# Mutating a nanobody against a histidine phosphatase family protein

This site asks a binder to pair with a strand's backbone and cover hydrophobic side chains while accommodating charges of both signs nearby. The target is a histidine phosphatase family protein from a Gammaproteobacteria bacterium, and the binder is a nanobody. All structures and binding effects here are computed and would need experimental confirmation.

Target sequence: MPTPRCTILFAYRRGAHTSGLRTAQSILRPHPRRPRRGRSAVRRITLVRHGHAAAHAEGGDFQRPLDGRGRREVAQTATAIRDRIGAPSLMLASSAVRTTQTATILRDRLSTPDTTLPLVFERSLYHADWSHLLEVLQASDDATPHLLLVGHNPGISELALRWSRHFPEYADFQGFGTAGWCSATFAAAATAAATADLSGLSVPIEAFFSPAPL

Starting nanobody: QVQLVESGGGLVQAGDSLRLSCAASGRTSSIVAVAWFRQAPGKEREFVAAILLYGGRTYYADSVRGRFTISKDNAKNTVNLRMNSLKSEDTAIYYCAATTVLFVEGIPPPEEYQYWGQGTQVTVSS

Here is the predicted structure of the unmutated complex.
């Protein structure tokens, strides 16, 4: 296991965002295919609430770690994600201790011997509201086919509820318990000029919502 | 599983420009960030610049801000450091480093980077 030797990173200014490029493919041979020009790419977003955490920690709420139940919950959620969805291509998480530990367990269990999942921790995701979560998700490159984000209630549940309301079969979903998760697919935005417009990630093509580990 | 190779170092005059490149090979899809560090004789290795491959955000040490630019070239799978207005105090071995995990809070020490190149010498004479 790569030891998460957590180091405080100083970020003094956001750089400009860049989009990835897609490669062309041969029509005559079985090769990976890219979406056609002028049609939105499909991308997947998986949201995970951190596992159950100790009620208190020296240093306050930010420092509260997962407890034994939380570690078991997150392991169950990792298995469910792998079995139902597959591994993400990029992981984002709040930098609080409980979300760091949740993301580390997920990364360890979803990585393969051939691929270690890339993981970024951002302080701005600590108790982020749903609209900030959307901004971060929308700033991610559309060349990231499956992004997994580990966050906190109420914001992460509020975001999931804005997606689930489009699916009558999830009318009973009321947000996440600890280690609850969802996964949804979206069409990528049609133009780059729509980056402040959250509509591209507001209505999923399909989705699965679980208020608890499976 | 990731190999990094720096190039572009050399001897230049104060005020000149120089471009360093870091070529990555192997399982590069797991990398979230690439940074340049430098080490002058008798000094600790110090941070120069970094680029977060998710979203393209860049970070600079105060000593190089405004003079150096880090960028990625997706066609060549390289991360470049353009160094303008070079000074004698920029003389150092420059190292490319990469990691698969990054905390975006402060400047990480070199120990948090998993992969390192062998370094390229930059010497700035008056």
């Amino acid at each position: 296991m790569p030891t998460p030797r957590c180091t405080i990173l100083f970020a003094y200014r956001r750089g400009a965002h860049t989009s990835g490029l897609r490669t062309a493919q041969s029509i005559l041979r079985p090769h990976p295919r890219r979406p056609r020009r002028g049609r939105s790419a499909v991308r997947r977003i998986t949201l995970v609430r951190h596992g159950h955490a100790a009620a208190h920690a020296e240093g306050g709420d930010f420092q509260r770690p997962l407890d034994g139940r939380g570690r078991r919950e997150v392991a169950q959620t990792a298995t469910a994600i792998r079995d139902r969805i597959g591994a993400p291509s990029l992981m984002l998480a709040s930098s609080a201790v409980r979300t760091t530990q949740t993301a580390t367990i997920l990364r360890d269990r979803l990585s393969t011997p051939d691929t270690t999942l890339p993981l970024v921790f951002e302080r701005s995701l600590y108790h982020a509201d749903w609209s900030h979560l959307l901004e971060v998700l929308q700033a991610s490159d559309d060349a990231t086919p499956h992004l997994l984000l580990v966050g906190h209630n109420p914001g992460i549940s509020e975001l999931a509820l804005r997606w689930s309301r489009h699916f009558p079969e999830y009318a009973d979903f009321q947000g996440f318990g600890t280690a609850g998760w969802c996964s949804a697919t979206f069409a990528a935005a049609a133009t780059a000029a729509a980056t402040a417009d959250l509509s591209g990630l507001s209505v999923p093509i399909e989705a699965f919502f679980s208020p608890a580990p499976l | 599983q990731v190999q990094l190779v720096e190039s572009g170092g050399g001897l230049v005059q104060a005020g000149d420009s120089l471009r360093l490149s870091c070529a990555a090979s192997g399982r590069t899809s797991s990398i979230v960030a690439v940074a340049w560090f430098r080490q002058a004789p008798g000094k600790e290795r110090e941070f120069v610049a970094a680029i977060l491959l998710y979203g393209g955000r860049t970070y600079y040490a105060d000593s190089v801000r405004g003079r150096f630019t880090i960028s990625k070239d997706n066609a060549k799978n390289t991360v470049n450091l353009r160094m303008n207005s070079l000074k004698s105090e920029d003389t150092a071995i420059y190292y490319c480093a990469a990691t698969t995990v990054l905390f975006v809070e402060g400047i990480p020490p070199p120990e948090e980077y998993q992969y390192w190149g062998q370094g390229t010498q930059v010497t700035v004479s008056s």

Numbering is sequential along each chain, and mutations always belong to the binder. Initially, CDR3 pairs with the target strand at L119 and F121, CDR1 meets the target's D114 to V120 stretch, and CDR2 covers target L90 and L92. Each trial modifies the best design so far and is compared with it.

## Trial 1: E to K at position 105

Predicted affinity decreases sharply with this mutation. Binder E105 hydrogen-bonds to target S95 and rests against target R123, whereas the variant cannot be placed reliably. Lysine probably brings an unwelcome positive charge beside the arginine.

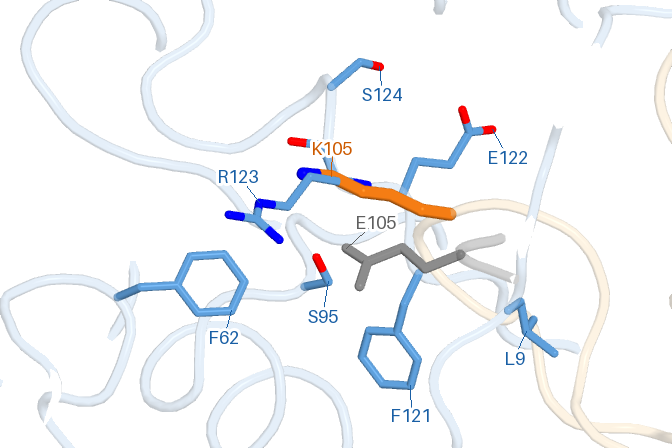
E to K at 105 overlaid on the earlier pose near target S95 and R123, with the old side chain gray, the new orange and target residues blue. Only one of the repeated predictions is pictured each time, with dashes for its possible hydrogen bonds; some don't hold up in repeat predictions, and the text doesn't count them.

## Trial 2: S to L at position 29, S to H at 30, P to Q at 109

The predicted effect on binding is a reduction. Binder H30 adds contact with target T115 and a hydrogen bond to the target's T116 backbone. However, binder R27 loses its salt bridge with target D114, and binder V32 leaves target L119, losses that may outweigh the gain.

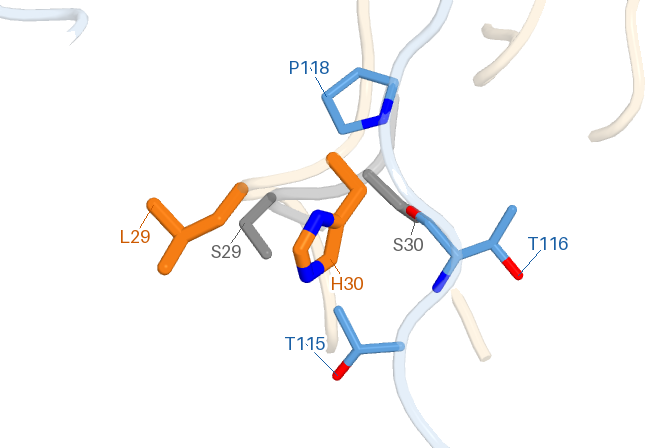
S to L at 29 and S to H at 30, with target T115, T116 and P118.

## Trial 3: Y to R at position 54, V to F at 104, I to L at 107

The prediction strongly favors the best design so far, and no dependable complex emerges. Binder Y54 covers target L90 and L92, which should suit arginine poorly. Phenylalanine might also crowd the pairing with target F121, so the cause is unresolved.

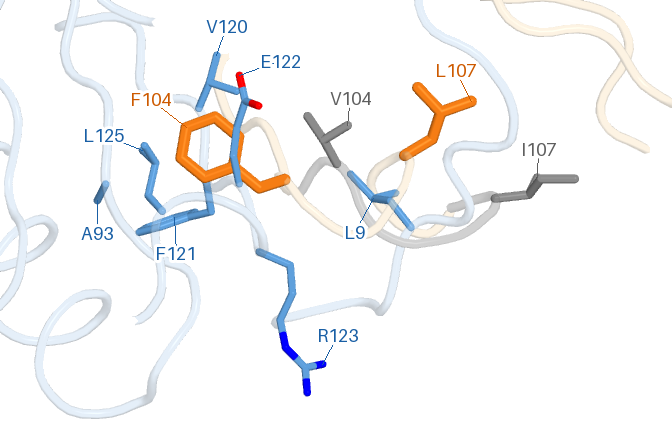
V to F at 104 and I to L at 107, overlaid on the earlier pose near target F121 and E122.

## Trial 4: T to R at position 100, I to E at 107, P to E at 109

With these mutations, we expect much looser binding. Binder position 100 keeps its backbone bond to target L119 but loses its hydrogen bond to target R107, which the new arginine may repel. Neither glutamate engages the target, and the binder shifts.

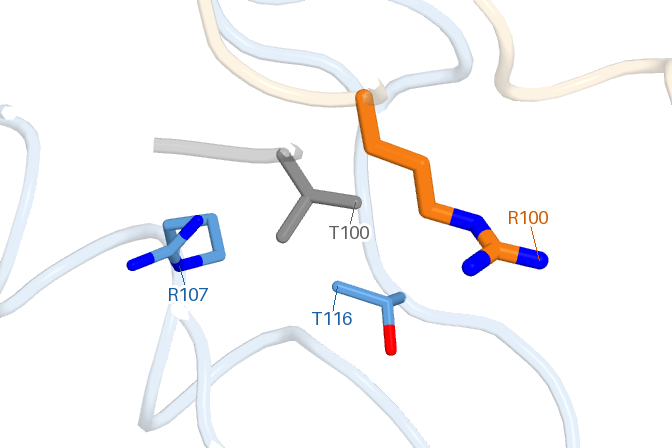
T to R at 100, with target R107 and T116.

## Trial 5: S to W at position 30, T to D at 58

This pair greatly weakens predicted binding, leaving the binder's placement uncertain. Binder S30 sits against target T116, where tryptophan may not fit. Binder T58 has no lasting contact, but the aspartate could still contribute.

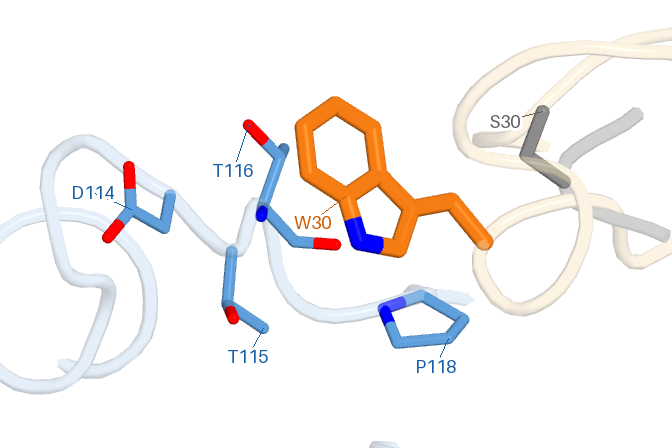
S to W at 30, with target D114, T115 and T116.

## Trial 6: S to F at position 30

Predicted affinity falls steeply, again without a reliable complex. This mutation stands alone, which strengthens the inference that a large aromatic ring fits badly beside target T116.

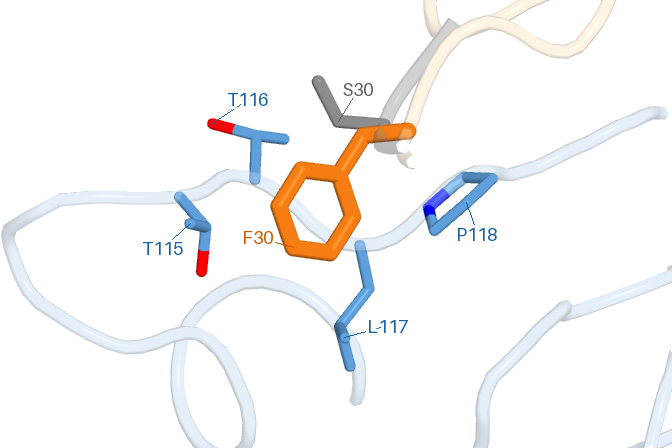
S to F at 30, with target T116 and P118.

## Trial 7: Y to L at position 59

The computed effect on binding is roughly neutral. Neither side chain holds a contact with the target, which may explain the tolerance despite some movement of the binder. Tyrosine stays.

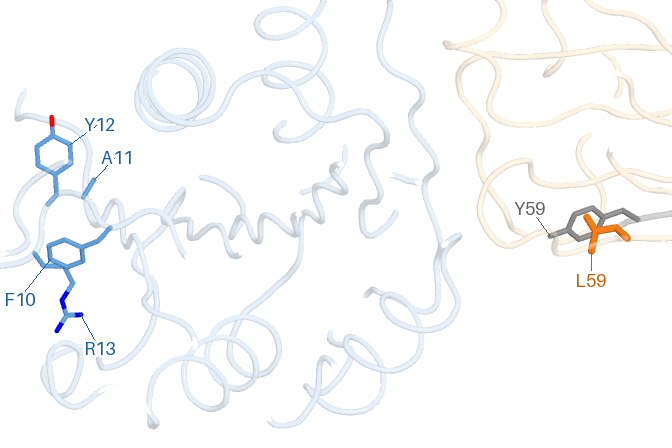
Y to L at 59, with target F10 and Y12.

## Trial 8: L to I at position 102

The predicted advantage goes to the variant, which is carried forward. Isoleucine keeps the backbone bonds to target L119 and F121 and adds contact with target V120. Its branch near the backbone favors strand geometry, which may also help. As the binder adjusts, its E105 trades a hydrogen bond with target S95 for one with the target's R123 backbone.

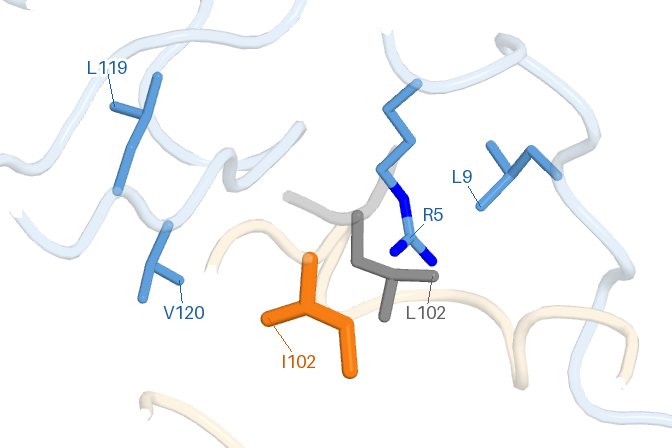
L to I at 102, with target L119 and V120.

## Trial 9: Y to L at position 59, F to V at 103, V to I at 104

Here we expect looser binding. Binder position 103 keeps target F121 but loses target R5 and S95, while binder I104 gains target F10 and V120. The binder adopts a different orientation, so no single contact explains the decline.

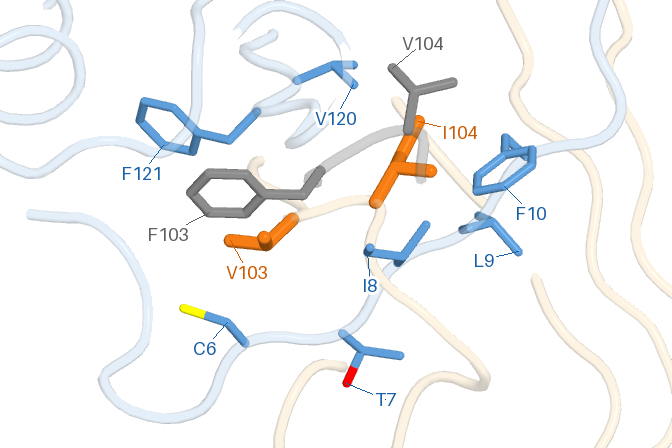
F to V at 103 and V to I at 104 near target F10 and F121, with the old binder overlaid on the new pose.

## Trial 10: S to G at position 30

This mutation weakens predicted binding. Glycine only grazes target T116 and P118, and contacts gained by CDR3 do not compensate. Removing the side chain may loosen CDR1, suggesting that this position prefers something small but larger than glycine.

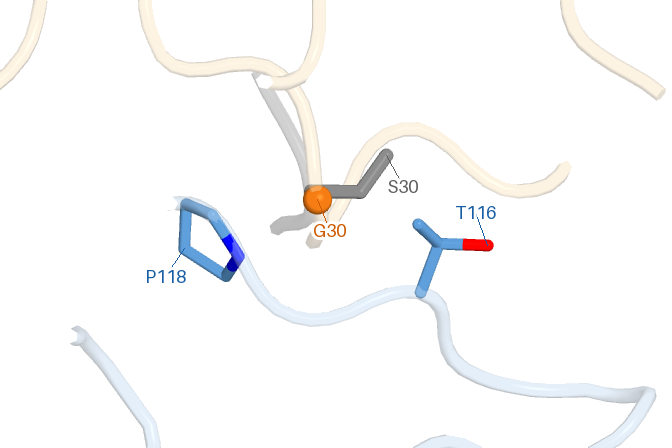
S to G at 30, with target T116 and P118.

## Trial 11: I to A at position 107

Predicted affinity decreases. Neither residue maintains contact with the target, although binder E105 exchanges its bond to the target's R123 backbone for a salt bridge with that residue. The contacts offer no clear explanation; isoleucine may support the shape of CDR3.

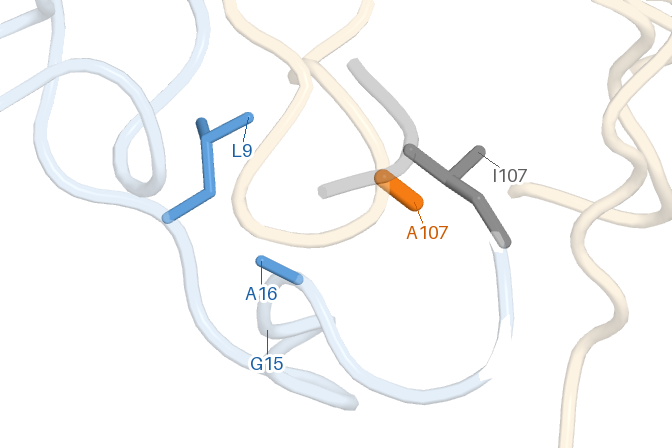
I to A at 107, with target L9, G15 and A16.

## Trial 12: Y to H at position 54, G to N at 55

The predicted effect is an improvement, and both mutations are kept. Like tyrosine, binder H54 covers target L90, L92 and V120. It gives up a hydrogen bond to target E122 but gains contact with target S140 and a backbone bond to target D141. Binder N55 brushes target A139. The smaller ring may let CDR2 settle closer, though either mutation could be responsible.

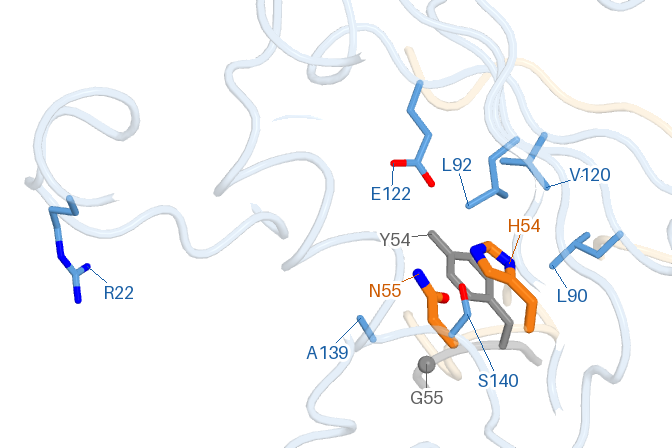
Y to H at 54 and G to N at 55, with target L90, L92, A139 and S140.

## Trial 13: H to K at position 54, Y to V at 59

The best design so far holds a large predicted advantage, and the variant finds no convincing position. Lysine replaces a ring with a flexible, charged chain over the target's leucines. Binder Y59 touches target I8 at this stage, so its replacement may also matter.

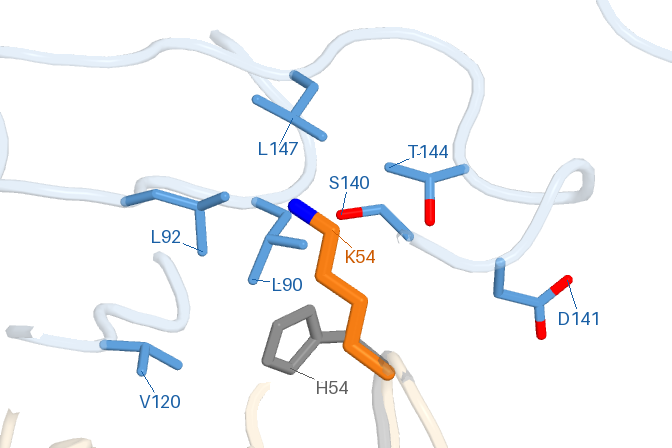
H to K at 54, overlaid on the earlier pose near target L90, L92 and D141.

## Trial 14: S to W at position 30, H to E at 54, I to M at 102

We expect far looser binding, with no trustworthy complex. Bulk returns beside target T116, a negative charge approaches the target's leucines and D141, and the branched residue against target V120 is lost. Any of these could be costly.

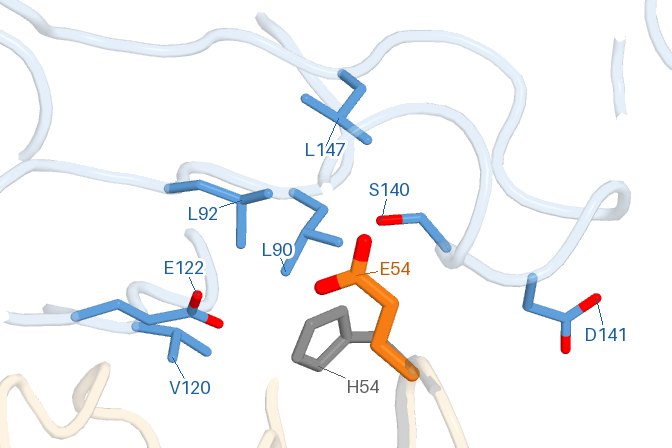
H to E at 54, overlaid on the earlier pose near target L90, L92 and D141.

## Trial 15: F to D at position 103, V to T at 104, E to S at 112

These mutations leave predicted binding about unchanged and are not kept. Binder D103 retains target F121 but loses target S95 and T100. Binder T104 adds hydrogen bonds to the target's E122 and F121 backbone, and binder E105 forms a salt bridge with target R123. Gains and losses may cancel.

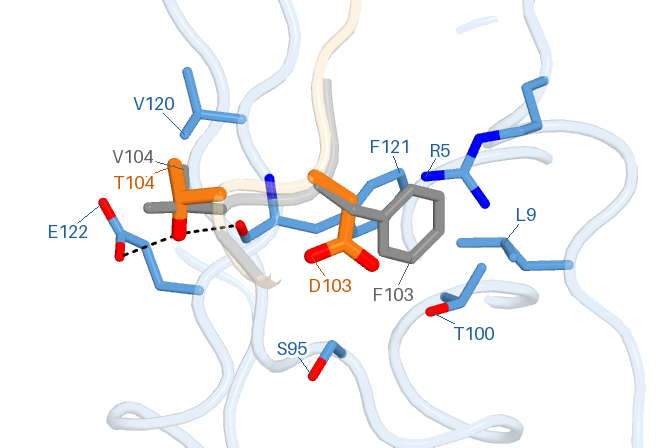
F to D at 103 and V to T at 104, with target S95, F121 and E122.

## Trial 16: V to M at position 32, R to V at 57

Predicted affinity drops markedly, and the complex cannot be modelled with confidence. Binder V32 nestles against target P118, L119 and V120, where the longer methionine may not fit. Binder R57 only skims the target, but its role is not isolated.

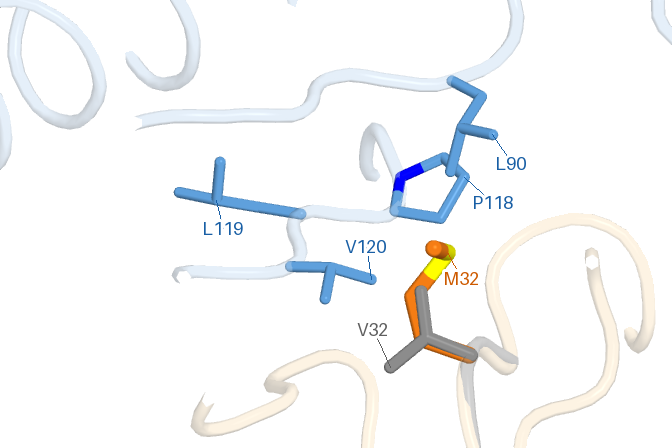
V to M at 32, overlaid on the earlier pose near target P118, L119 and V120.

## Trial 17: V to T at position 104, P to S at 108, E to S at 112

The computed effect is an improvement, and all three are kept. Threonine preserves valine's branched shape and contact with target E122 while adding a hydrogen bond to the target's F121 backbone. Neither serine engages the target, but either could influence the loop, so the credit cannot be assigned.

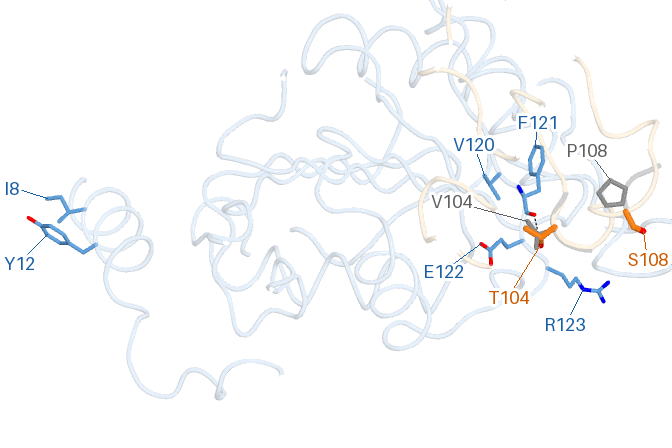
V to T at 104 and P to S at 108, with target F121 and E122.

## The resulting design

The design from trial 17 is the best overall, with a confidently modelled interface and far better predicted binding than the start. It carries H54, N55, I102, T104, S108 and S112.

Final nanobody: QVQLVESGGGLVQAGDSLRLSCAASGRTSSIVAVAWFRQAPGKEREFVAAILLHNGRTYYADSVRGRFTISKDNAKNTVNLRMNSLKSEDTAIYYCAATTVIFTEGISPPESYQYWGQGTQVTVSS

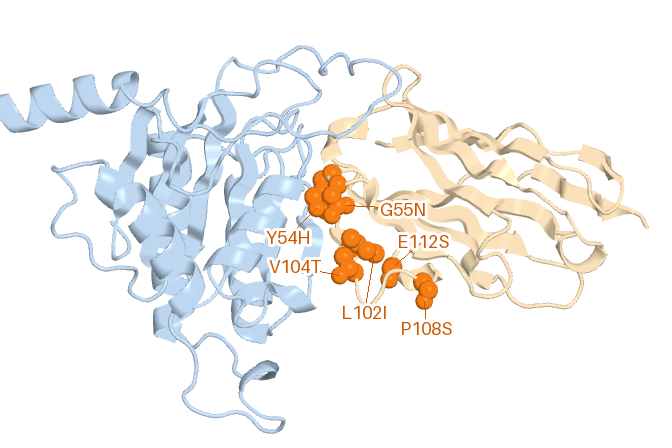
The final complex, with the target pale blue, the binder pale orange and side chains that differ from the start as orange spheres.

## What this target wants from a binder

The predictions favor a CDR3 that pairs with target L119 and F121 through branched residues: binder T100, which also hydrogen-bonds to target R107, I102 against target V120, and T104 beside target E122. Binder V101 and F103 cover target F121, although a variant with aspartate at 103 holds level. Binder E105 suits the area around target S95 and R123.

On the flanks, the favored binder has R27 against target D114, a small serine at 30, a compact valine at 32, and histidine at 54 over target L90 and L92, accompanied by N55.

Single mutations argue against lysine at binder position 105, phenylalanine or glycine at 30, and alanine at 107. Combined mutations suggest, less firmly, avoiding R, K or E at 54, arginine at 100 and methionine at 32.